Side-chain changes in a minibinder for a PUA domain-containing protein

The target was a PUA domain-containing protein from an Anaerolineales bacterium.

Target sequence, possibly a single domain: MHEITGQLILKRGREKSVLNWHPWLFSGAIDRVEGEPQPGDLVQVLDGNGRFLSTGYYNPHSQIRVRLLSWDVDEQIDDGFWNGRLQQANALRQQLNLAPATTAYRLINAEADGLPGLIVDKYGDFLVMQSLTAGIEAQKESLLPLLNDIWQPKGIVERSDADVRAKENLPIVNRVASGETPPETLVIQENGIQFGVNLLGGHKSGFYLD

Starting binder: MKVKEVKGEKSGDNVRYYKIDDDYDDYLIKIKLPNGRKIYKIEVKDKETGEIIGISEITAKMFENLFKR

Predicted complex (target, then binder):
């Protein structure tokens, strides 16, 4: 879960995207794979001389073969790493001063928050999380306690039903992942105007964040 | 590497399509430009099949970095 299980050696001349902090490494850039990394595993990305370029999580089922997490060889991808990225994302949203007039908004914007594959939305006292990638799928159970600690929601719903999950070889997951089941009609606000949403159902209309 | 804006199925005021040569040769990047926010929504599409193989959200800085050489 936190262990590096393989190394991906880039083809010569394919280092520039990683060195420019592109978030993705595509299958065509990879010369060879050392070790036997499994879907969702952490891997190191190396140049042709064996020099470290980045750490990310791997999925051999995806044409986006690695989603890159860190360009620092000394950074450990452990619970402290995930908590730090979540705390940083929280600090940025607190600067926006959306509450109390707006009670539904996006807390985690995937790669934009250094959390590739993770989307988290706040709906009143509830969170909705989406896992888009095998890497986040592998971390879900470790992420849930961290989300609870930071945001203290009444409950967390998982809506991992985006079509791209099939490209990661992942099944659809819709569940109450933690805490209380949300009410069938949850009241939220946008700029003081109230809306009803259904976090578990498909037929209720309502406001969804971007 | 050259980056070229191309016409896509839903090109318009807030949607742009990019082809990034080299490492991205097989992919079309569909980007929805932000409205007042600095977060770009992205679909990565397989150029040959038209299938969306990934979705993401990125910052303006990450968007600029896609075009660096």
């Amino acid at each position: 879960m936190h262990e590096i299980t393989g190394q991906l050696i880039l083809k010569r001349g394919r280092e520039k995207s990683v060195l420019n902090w592109h978030p993705w490494l595509f299958s065509g850039a990879i010369d060879r794979v050392e070790g036997e990394p499994q879907p969702g595993d952490l891997v190191q990305v190396l140049d042709g001389n064996g020099r470290f370029l980045s750490t990310g999580y791997y999925n051999p089922h995806s044409q986006i073969r690695v989603r890159l997490l860190s360009w620092d060889v000394d950074e450990q991808i452990d619970d402290g790493f995930w908590n730090g990225r979540l705390q940083q994302a929280n600090a940025l949203r607190q600067q926006l001063n959306l509450a109390p007039a707006t009670t539904a908004y996006r807390l985690i914007n995937a790669e934009a928050d250094g959390l590739p594959g993770l989307i988290v939305d706040k709906y009143g006292d509830f969170l909705v999380m989406q896992s888009l990638t095998a890497g986040i799928e592998a971390q879900k159970e470790s992420l849930l306690p961290l989300l609870n600690d930071i945001w203290q929601p009444k409950g967390i719903v998982e809506r991992s039903d985006a079509d791209v999950r099939a490209k990661e070889n992942l099944p659809i997951v819709n569940r109450v992942a933690s805490g209380e089941t949300p009410p069938e009609t949850l009241v939220i606000q946008e700029n003081g105007i109230q809306f009803g949403v259904n976090l578990l159902g498909g037929h209720k209309s309502g406001f969804y964040l971007d | 590497m050259k980056v070229k804006e191309v016409k896509g199925e839903k090109s318009g005021d807030n949607v742009r399509y990019y082809k990034i040569d080299d490492d991205y040769d097989d992919y079309l990047i569909k980007i929805k430009l932000p409205n007042g926010r600095k977060i770009y929504k992205i679909e990565v599409k397989d150029k040959e099949t038209g299938e969306i193989i990934g979705i993401s959200e990125i910052t303006a800085k990450m968007f600029e970095n896609l075009f660096k050489r």

All structures and binding outcomes here were predicted by computation, and none was measured.

1. The first step gave the binder lysine in place of Arg37, serine in place of Asp46 and phenylalanine in place of Met62. The old residues had, respectively, grazed target Asp210, hydrogen-bonded to target Gln63 and rested against target Pro23 and Glu111. Predicted binding was greatly reduced, leaving the start as the running best. No reliable pose emerged to explain why.

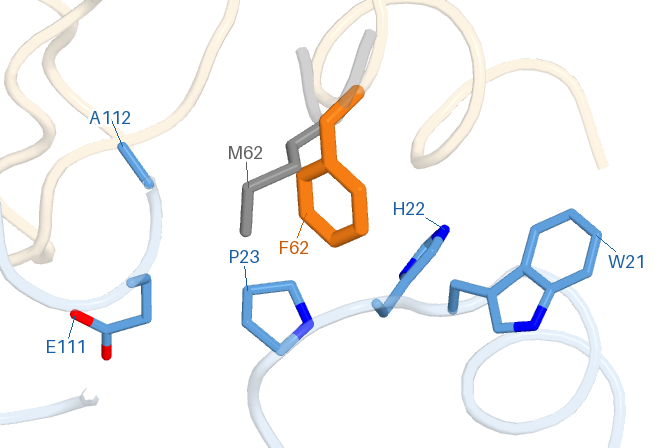
Phenylalanine (orange) in place of Met62 (gray) near target Pro23 and Glu111 (blue), overlaid on the earlier pose. Only one of the repeated predictions is pictured each time, with dashes for its possible hydrogen bonds; only those that persist from model to model count as bonds in the text.

2. Lysine in place of Arg37 came with glutamate in place of Val44 and proline in place of Ile55. The valine had touched target Phe26 and Ile64, the isoleucine target Leu132 and Val164. The variant was far inferior by the score. In a shifted pose, Glu44 still met target Phe26, but Pro55 found no lasting partner. Charge beside a hydrophobic patch and proline within a strand were both plausible liabilities.

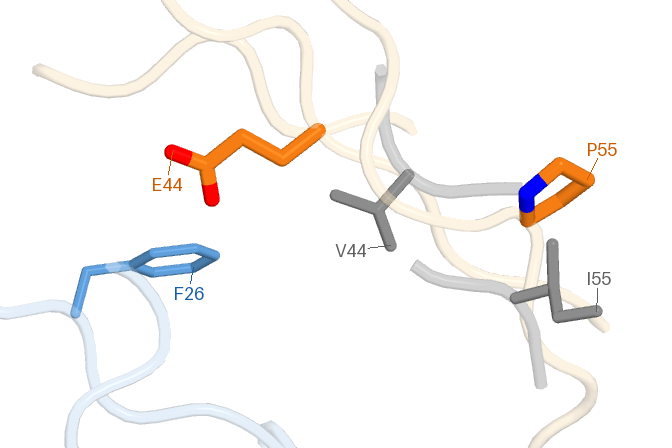
Proline in place of Ile55 and glutamate in place of Val44, with target Phe26, the old binder overlaid on the new pose.

3. Histidine went in place of Tyr24, alanine in place of Ser56 and tyrosine in place of Met62. Tyr24 had lain against target His22, Trp24 and Phe26, while Ser56 had touched target Trp24 and hydrogen-bonded to target Glu111. The design underperformed badly in silico and could not be placed reliably, perhaps because two hydrogen-bonding hydroxyls were gone.

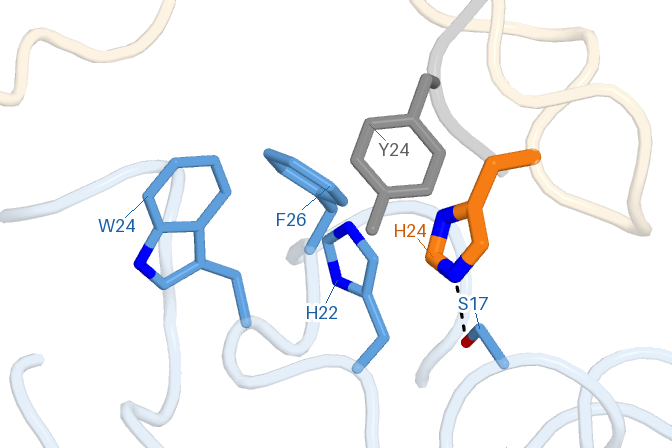
Histidine in place of Tyr24, with target His22, Trp24 and Phe26.

4. The changes were leucine in place of Glu51, phenylalanine in place of Ser56 and glutamine in place of Leu66. Glu51 had formed a salt bridge with target Lys167, and Leu66 had touched target His22. The set was predicted to destabilize the complex strongly. Phe56 met target Trp24 and Gln66 bonded to the backbone of target Asn20, but the binder moved and Leu51 held no steady contact. The new interactions apparently could not repay the lost polar ones.

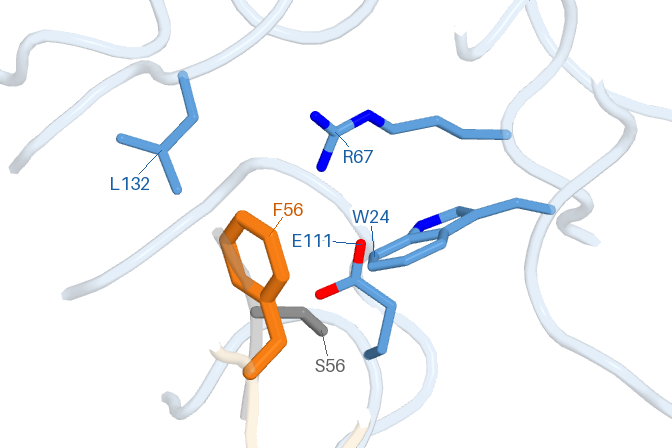
Phenylalanine in place of Ser56, with target Trp24 and Glu111.

5. This step put lysine in place of both Arg37 and Ser56, and glutamine in place of Arg69, which had brushed target Lys16 and Asn20. Predicted binding was sharply reduced, with no dependable pose. Lysine may have been too long for the serine's site.

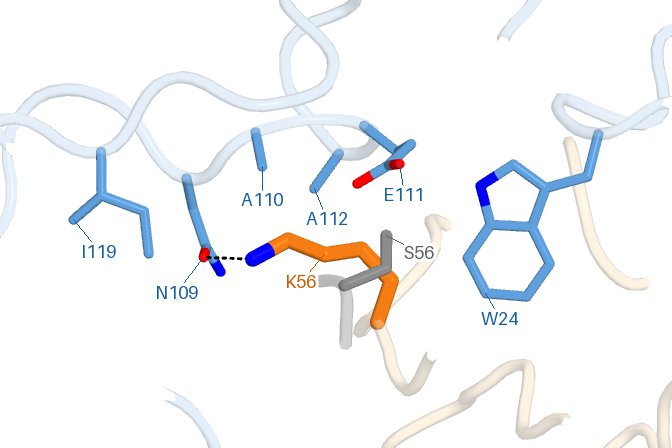
Lysine in place of Ser56, with target Trp24, Asn109 and Glu111.

6. Proline stood in place of Tyr27, isoleucine in place of Ser56 and histidine in place of Glu57. Tyr27 had contacted target Phe26 and Gln63. Glu57 had formed a salt bridge with target Arg106 and hydrogen bonds with target Asn109 and the backbone of Glu111 and Ala112. By the score the result was far inferior, and its pose was uncertain. Strand distortion and lost polar anchors were possible causes.

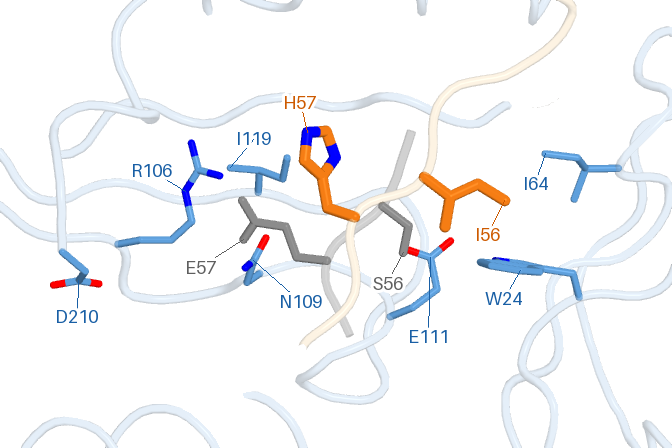
Histidine in place of Glu57 and isoleucine in place of Ser56, with target Trp24, Arg106 and Asn109.

7. Asparagine in place of Asp46, glycine in place of Ser56 and leucine in place of Met62 altered the partners of target Gln63, Trp24, Glu111 and Pro23. The variant underperformed in silico. Asn46 kept the hydrogen bond to target Gln63, but Gly56 and Leu62 only skimmed the surface, suggesting a loss of packing.

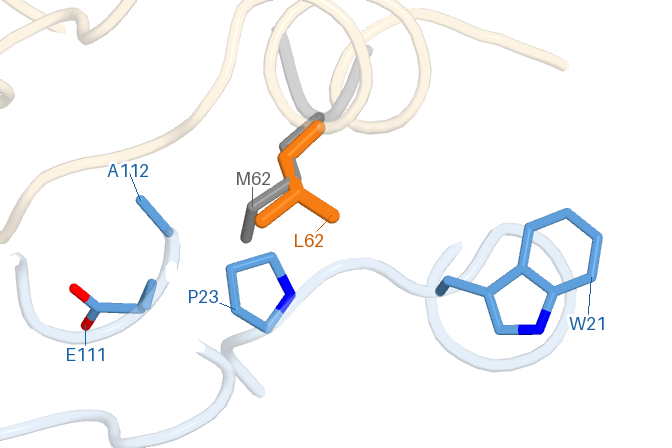
Leucine in place of Met62, with target Trp21, Pro23 and Glu111.

8. Next came leucine in place of Asp46, phenylalanine in place of Ile55 and histidine in place of Ser56, at positions that had faced target Gln63, Leu132 and Trp24, respectively. These were predicted to destabilize the complex severely. No trustworthy pose resulted, so crowding by two new rings remained a conjecture.

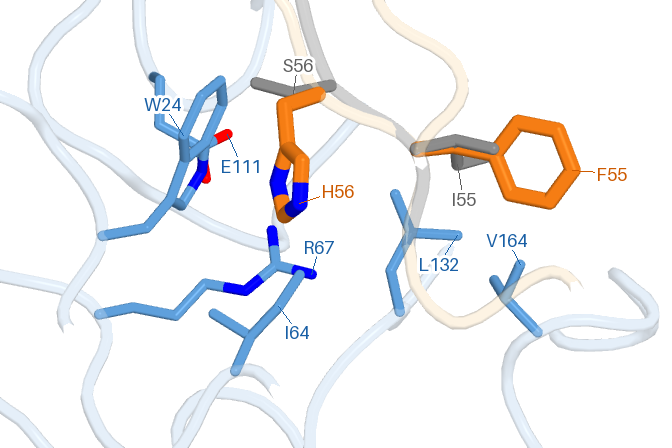
Histidine in place of Ser56 and phenylalanine in place of Ile55 near target Trp24 and Leu132, overlaid on the earlier pose.

9. The binder received valine in place of Ile39, phenylalanine in place of Asn65 and valine in place of Leu66. Ile39 had grazed target Asn109 and Ala112, while both helix residues had engaged target His22, Asn65 through a backbone hydrogen bond. Predicted binding was much reduced. The placement was too uncertain to reveal a cause.

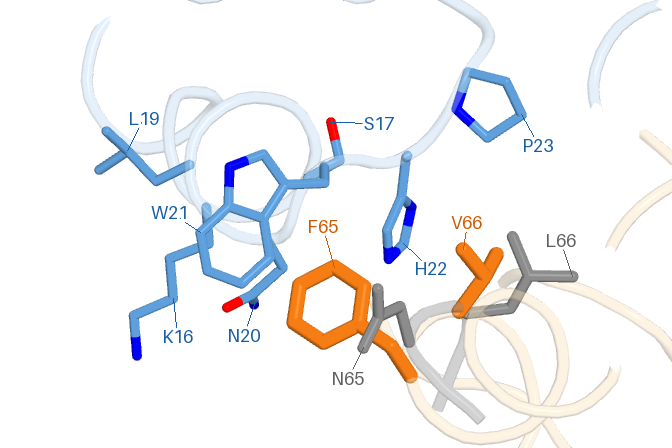
Valine in place of Leu66 and phenylalanine in place of Asn65 near target Asn20 and His22, overlaid on the earlier pose.

10. Threonine in place of Ile58 accompanied aspartate in place of Asn65 and glutamate in place of Lys68. Ile58 had lightly touched target Trp24, Glu111 and Ala112, and Lys68 had leaned on target Asn20. The design underperformed heavily in silico and lacked a convincing pose. Extra negative charge at this end of the helix may have contributed.

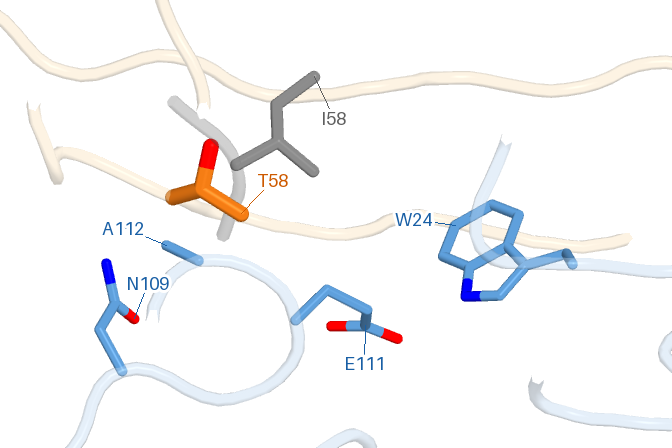
Threonine in place of Ile58, with target Trp24, Glu111 and Ala112.

11. Threonine in place of Ile53, which had rested on target Gln63 and Ile64, joined histidine in place of Glu57 and phenylalanine in place of Leu66. The combination was inferior by the score. In an altered pose, Thr53 hydrogen-bonded to target Gln63 and Phe66 stayed on target His22. His57 lacked the salt bridge to target Arg106, a likely part of the cost.

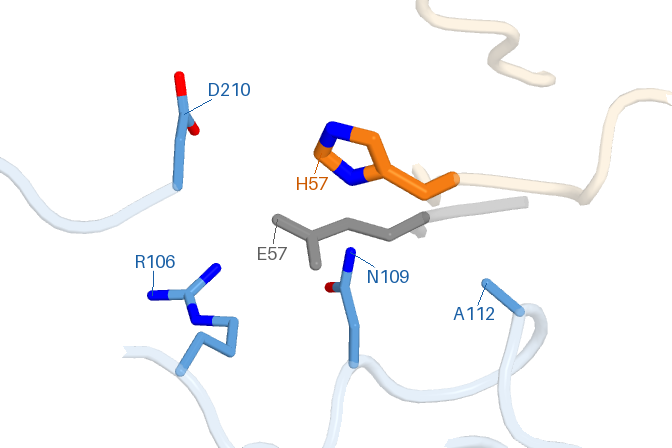
Histidine in place of Glu57, with target Arg106, Asn109 and Ala112.

12. Lysine went in place of both Tyr24 and Ile53, and glutamate in place of Asn65. The old residues had covered target His22, Trp24, Phe26, Gln63 and Ile64. Predicted binding was steeply reduced, and no pose was credible. Charged groups probably suited this largely aromatic and aliphatic surface poorly.

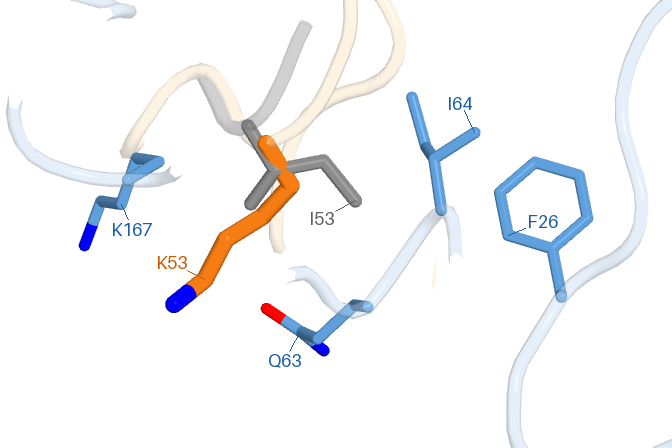
Lysine in place of Ile53 near target Gln63, Ile64 and Lys167, overlaid on the earlier pose.

13. This step tried serine in place of Asp23, phenylalanine in place of Tyr24 and arginine in place of Ile39. Asp23 had paired with target Arg14 and hydrogen-bonded to target Ser17, while Tyr24 had hydrogen-bonded to target His22. The variant was far inferior by the score to the running best, still the starting design. Its pose was unresolved, though removing the salt bridge may have mattered.

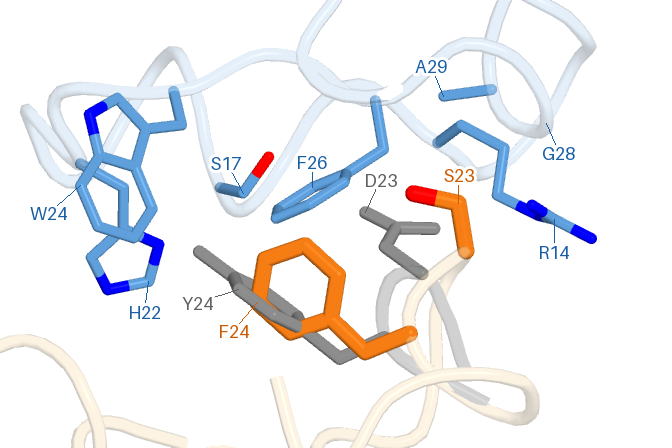
Phenylalanine in place of Tyr24 and serine in place of Asp23, with target Arg14, Ser17 and His22.

14. Valine in place of Ile42 came with alanine in place of Val44 and histidine in place of Asn65. Ile42 had touched target Trp24, Val44 target Phe26 and Ile64, and Asn65 target His22. Predicted binding was improved, and all three changes entered the running best. The binder shifted, with Val42 still on target Trp24 and Ala44 against target Trp24 and Phe26. His65 lay on target Asn20 and Trp21, bonding to the former's backbone. Binder Asp26 engaged target His22 and Phe26, while binder Tyr27 left target Phe26 and Gln63. Smaller strand residues may have allowed this reseating, but no change was tested alone.

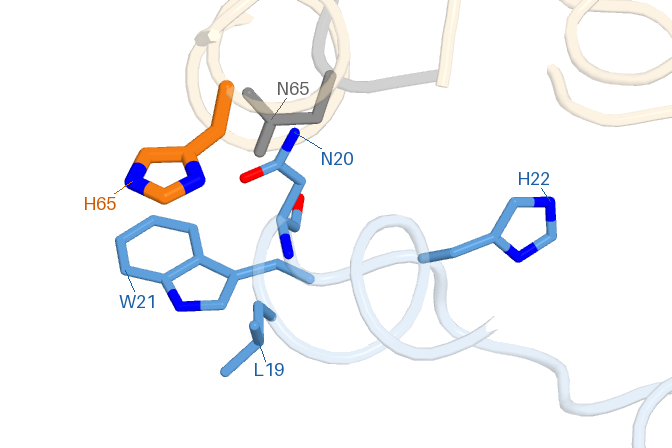
Histidine in place of Asn65, with target Asn20, Trp21 and His22.

15. The new running best received lysine in place of Tyr24, phenylalanine in place of Ile58 and leucine in place of Lys61. Tyr24 had by then met target Arg14 and Phe26, Ile58 had grazed target Pro23, and Lys61 had touched target Trp21. The changes were predicted to destabilize the complex greatly. As the pose moved, Phe58 gained packing around target Pro23 and Trp24, but Leu61 disengaged and Lys24 approached target Arg65. Repulsion and lost contacts plausibly outweighed the gain.

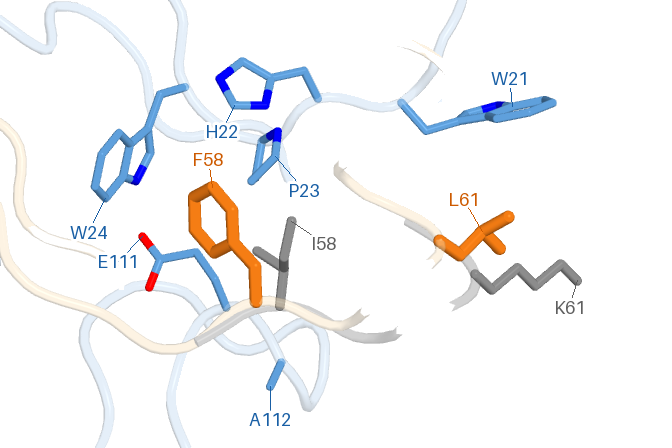
Phenylalanine in place of Ile58 and leucine in place of Lys61, with target Trp21, Pro23 and Trp24.

16. Valine in place of Ala44 and asparagine in place of His65 restored two starting residues, alongside glutamate in place of Ile55, which had only brushed target Trp24. The variant underperformed the running best in silico. The restored residues resumed their original contacts, Glu55 met target Arg67 and Val164, and binder Asp26 left target His22 and Phe26. Either the changed seating or the added charge could have been responsible.

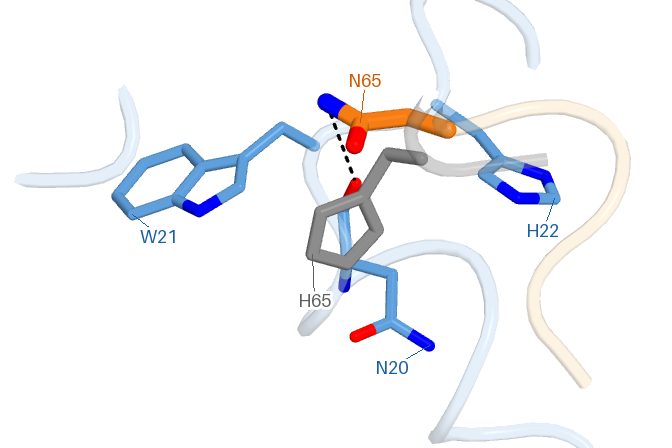
Asparagine in place of His65, with target Asn20, Trp21 and His22, the old binder overlaid on the new pose.

17. Lysine went in place of Glu43, proline in place of Thr59 and glutamate in place of Lys61. Glu43 had grazed target Trp24, while the other two had rested on target Ala112 and Trp21, respectively. The design outperformed in silico and became the running best. Each new residue kept the same partner. Binder Met62 gained target Trp21 and binder Arg69 gained target Asn20, although His65 lost its hydrogen bond. Proline may have stiffened its loop, but the contacts offered no clear explanation.

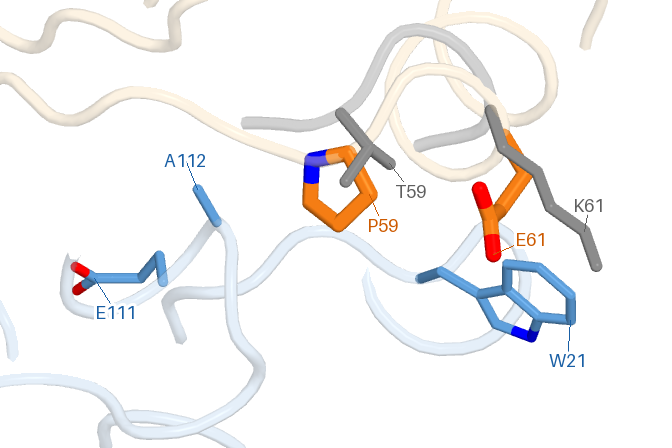
Proline in place of Thr59 and glutamate in place of Lys61, with target Trp21, Glu111 and Ala112.

The best design overall, superior to the start by the score, carried the changes from steps 14 and 17: MKVKEVKGEKSGDNVRYYKIDDDYDDYLIKIKLPNGRKIYKVKAKDKETGEIIGISEIPAEMFEHLFKR

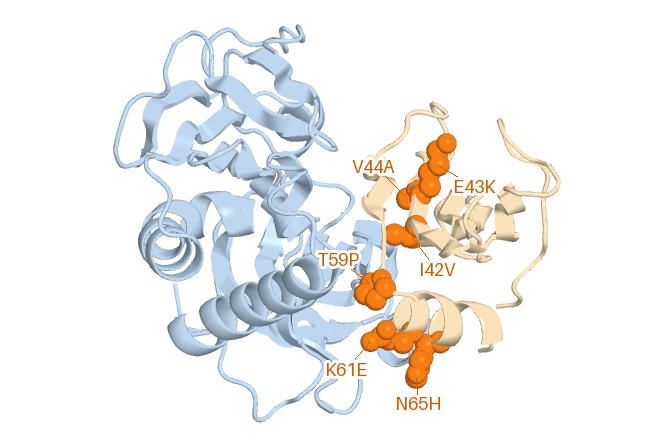
The final complex, with the target pale blue, the binder pale orange and side chains differing from the start as orange spheres.

The predictions favored a binder that covered target Trp24 and Phe26 with compact nonpolar residues, Val42 and Ala44, flanked by Tyr24 and Ile53. On the binder's helix, Glu61, Met62, His65 and Leu66 supplied packing along target Asn20 to Pro23, with Pro59 nearby on target Ala112. Acidic binder residues provided polar anchors: Asp23 for target Arg14, Asp26 for target His22, Asp46 for target Gln63, Glu51 for target Lys167 and Glu57 for target Asn109. Binder position 56 appeared to need a small hydrogen-bond donor between target Trp24 and Glu111, since every variant lacking that serine underperformed.

The predictions disfavored variants with proline inside a strand, charge at binder positions 44, 53 or 55, or replacements for Tyr24, Glu57 or Leu66. Because the changes always came in groups, each of these preferences remained an inference.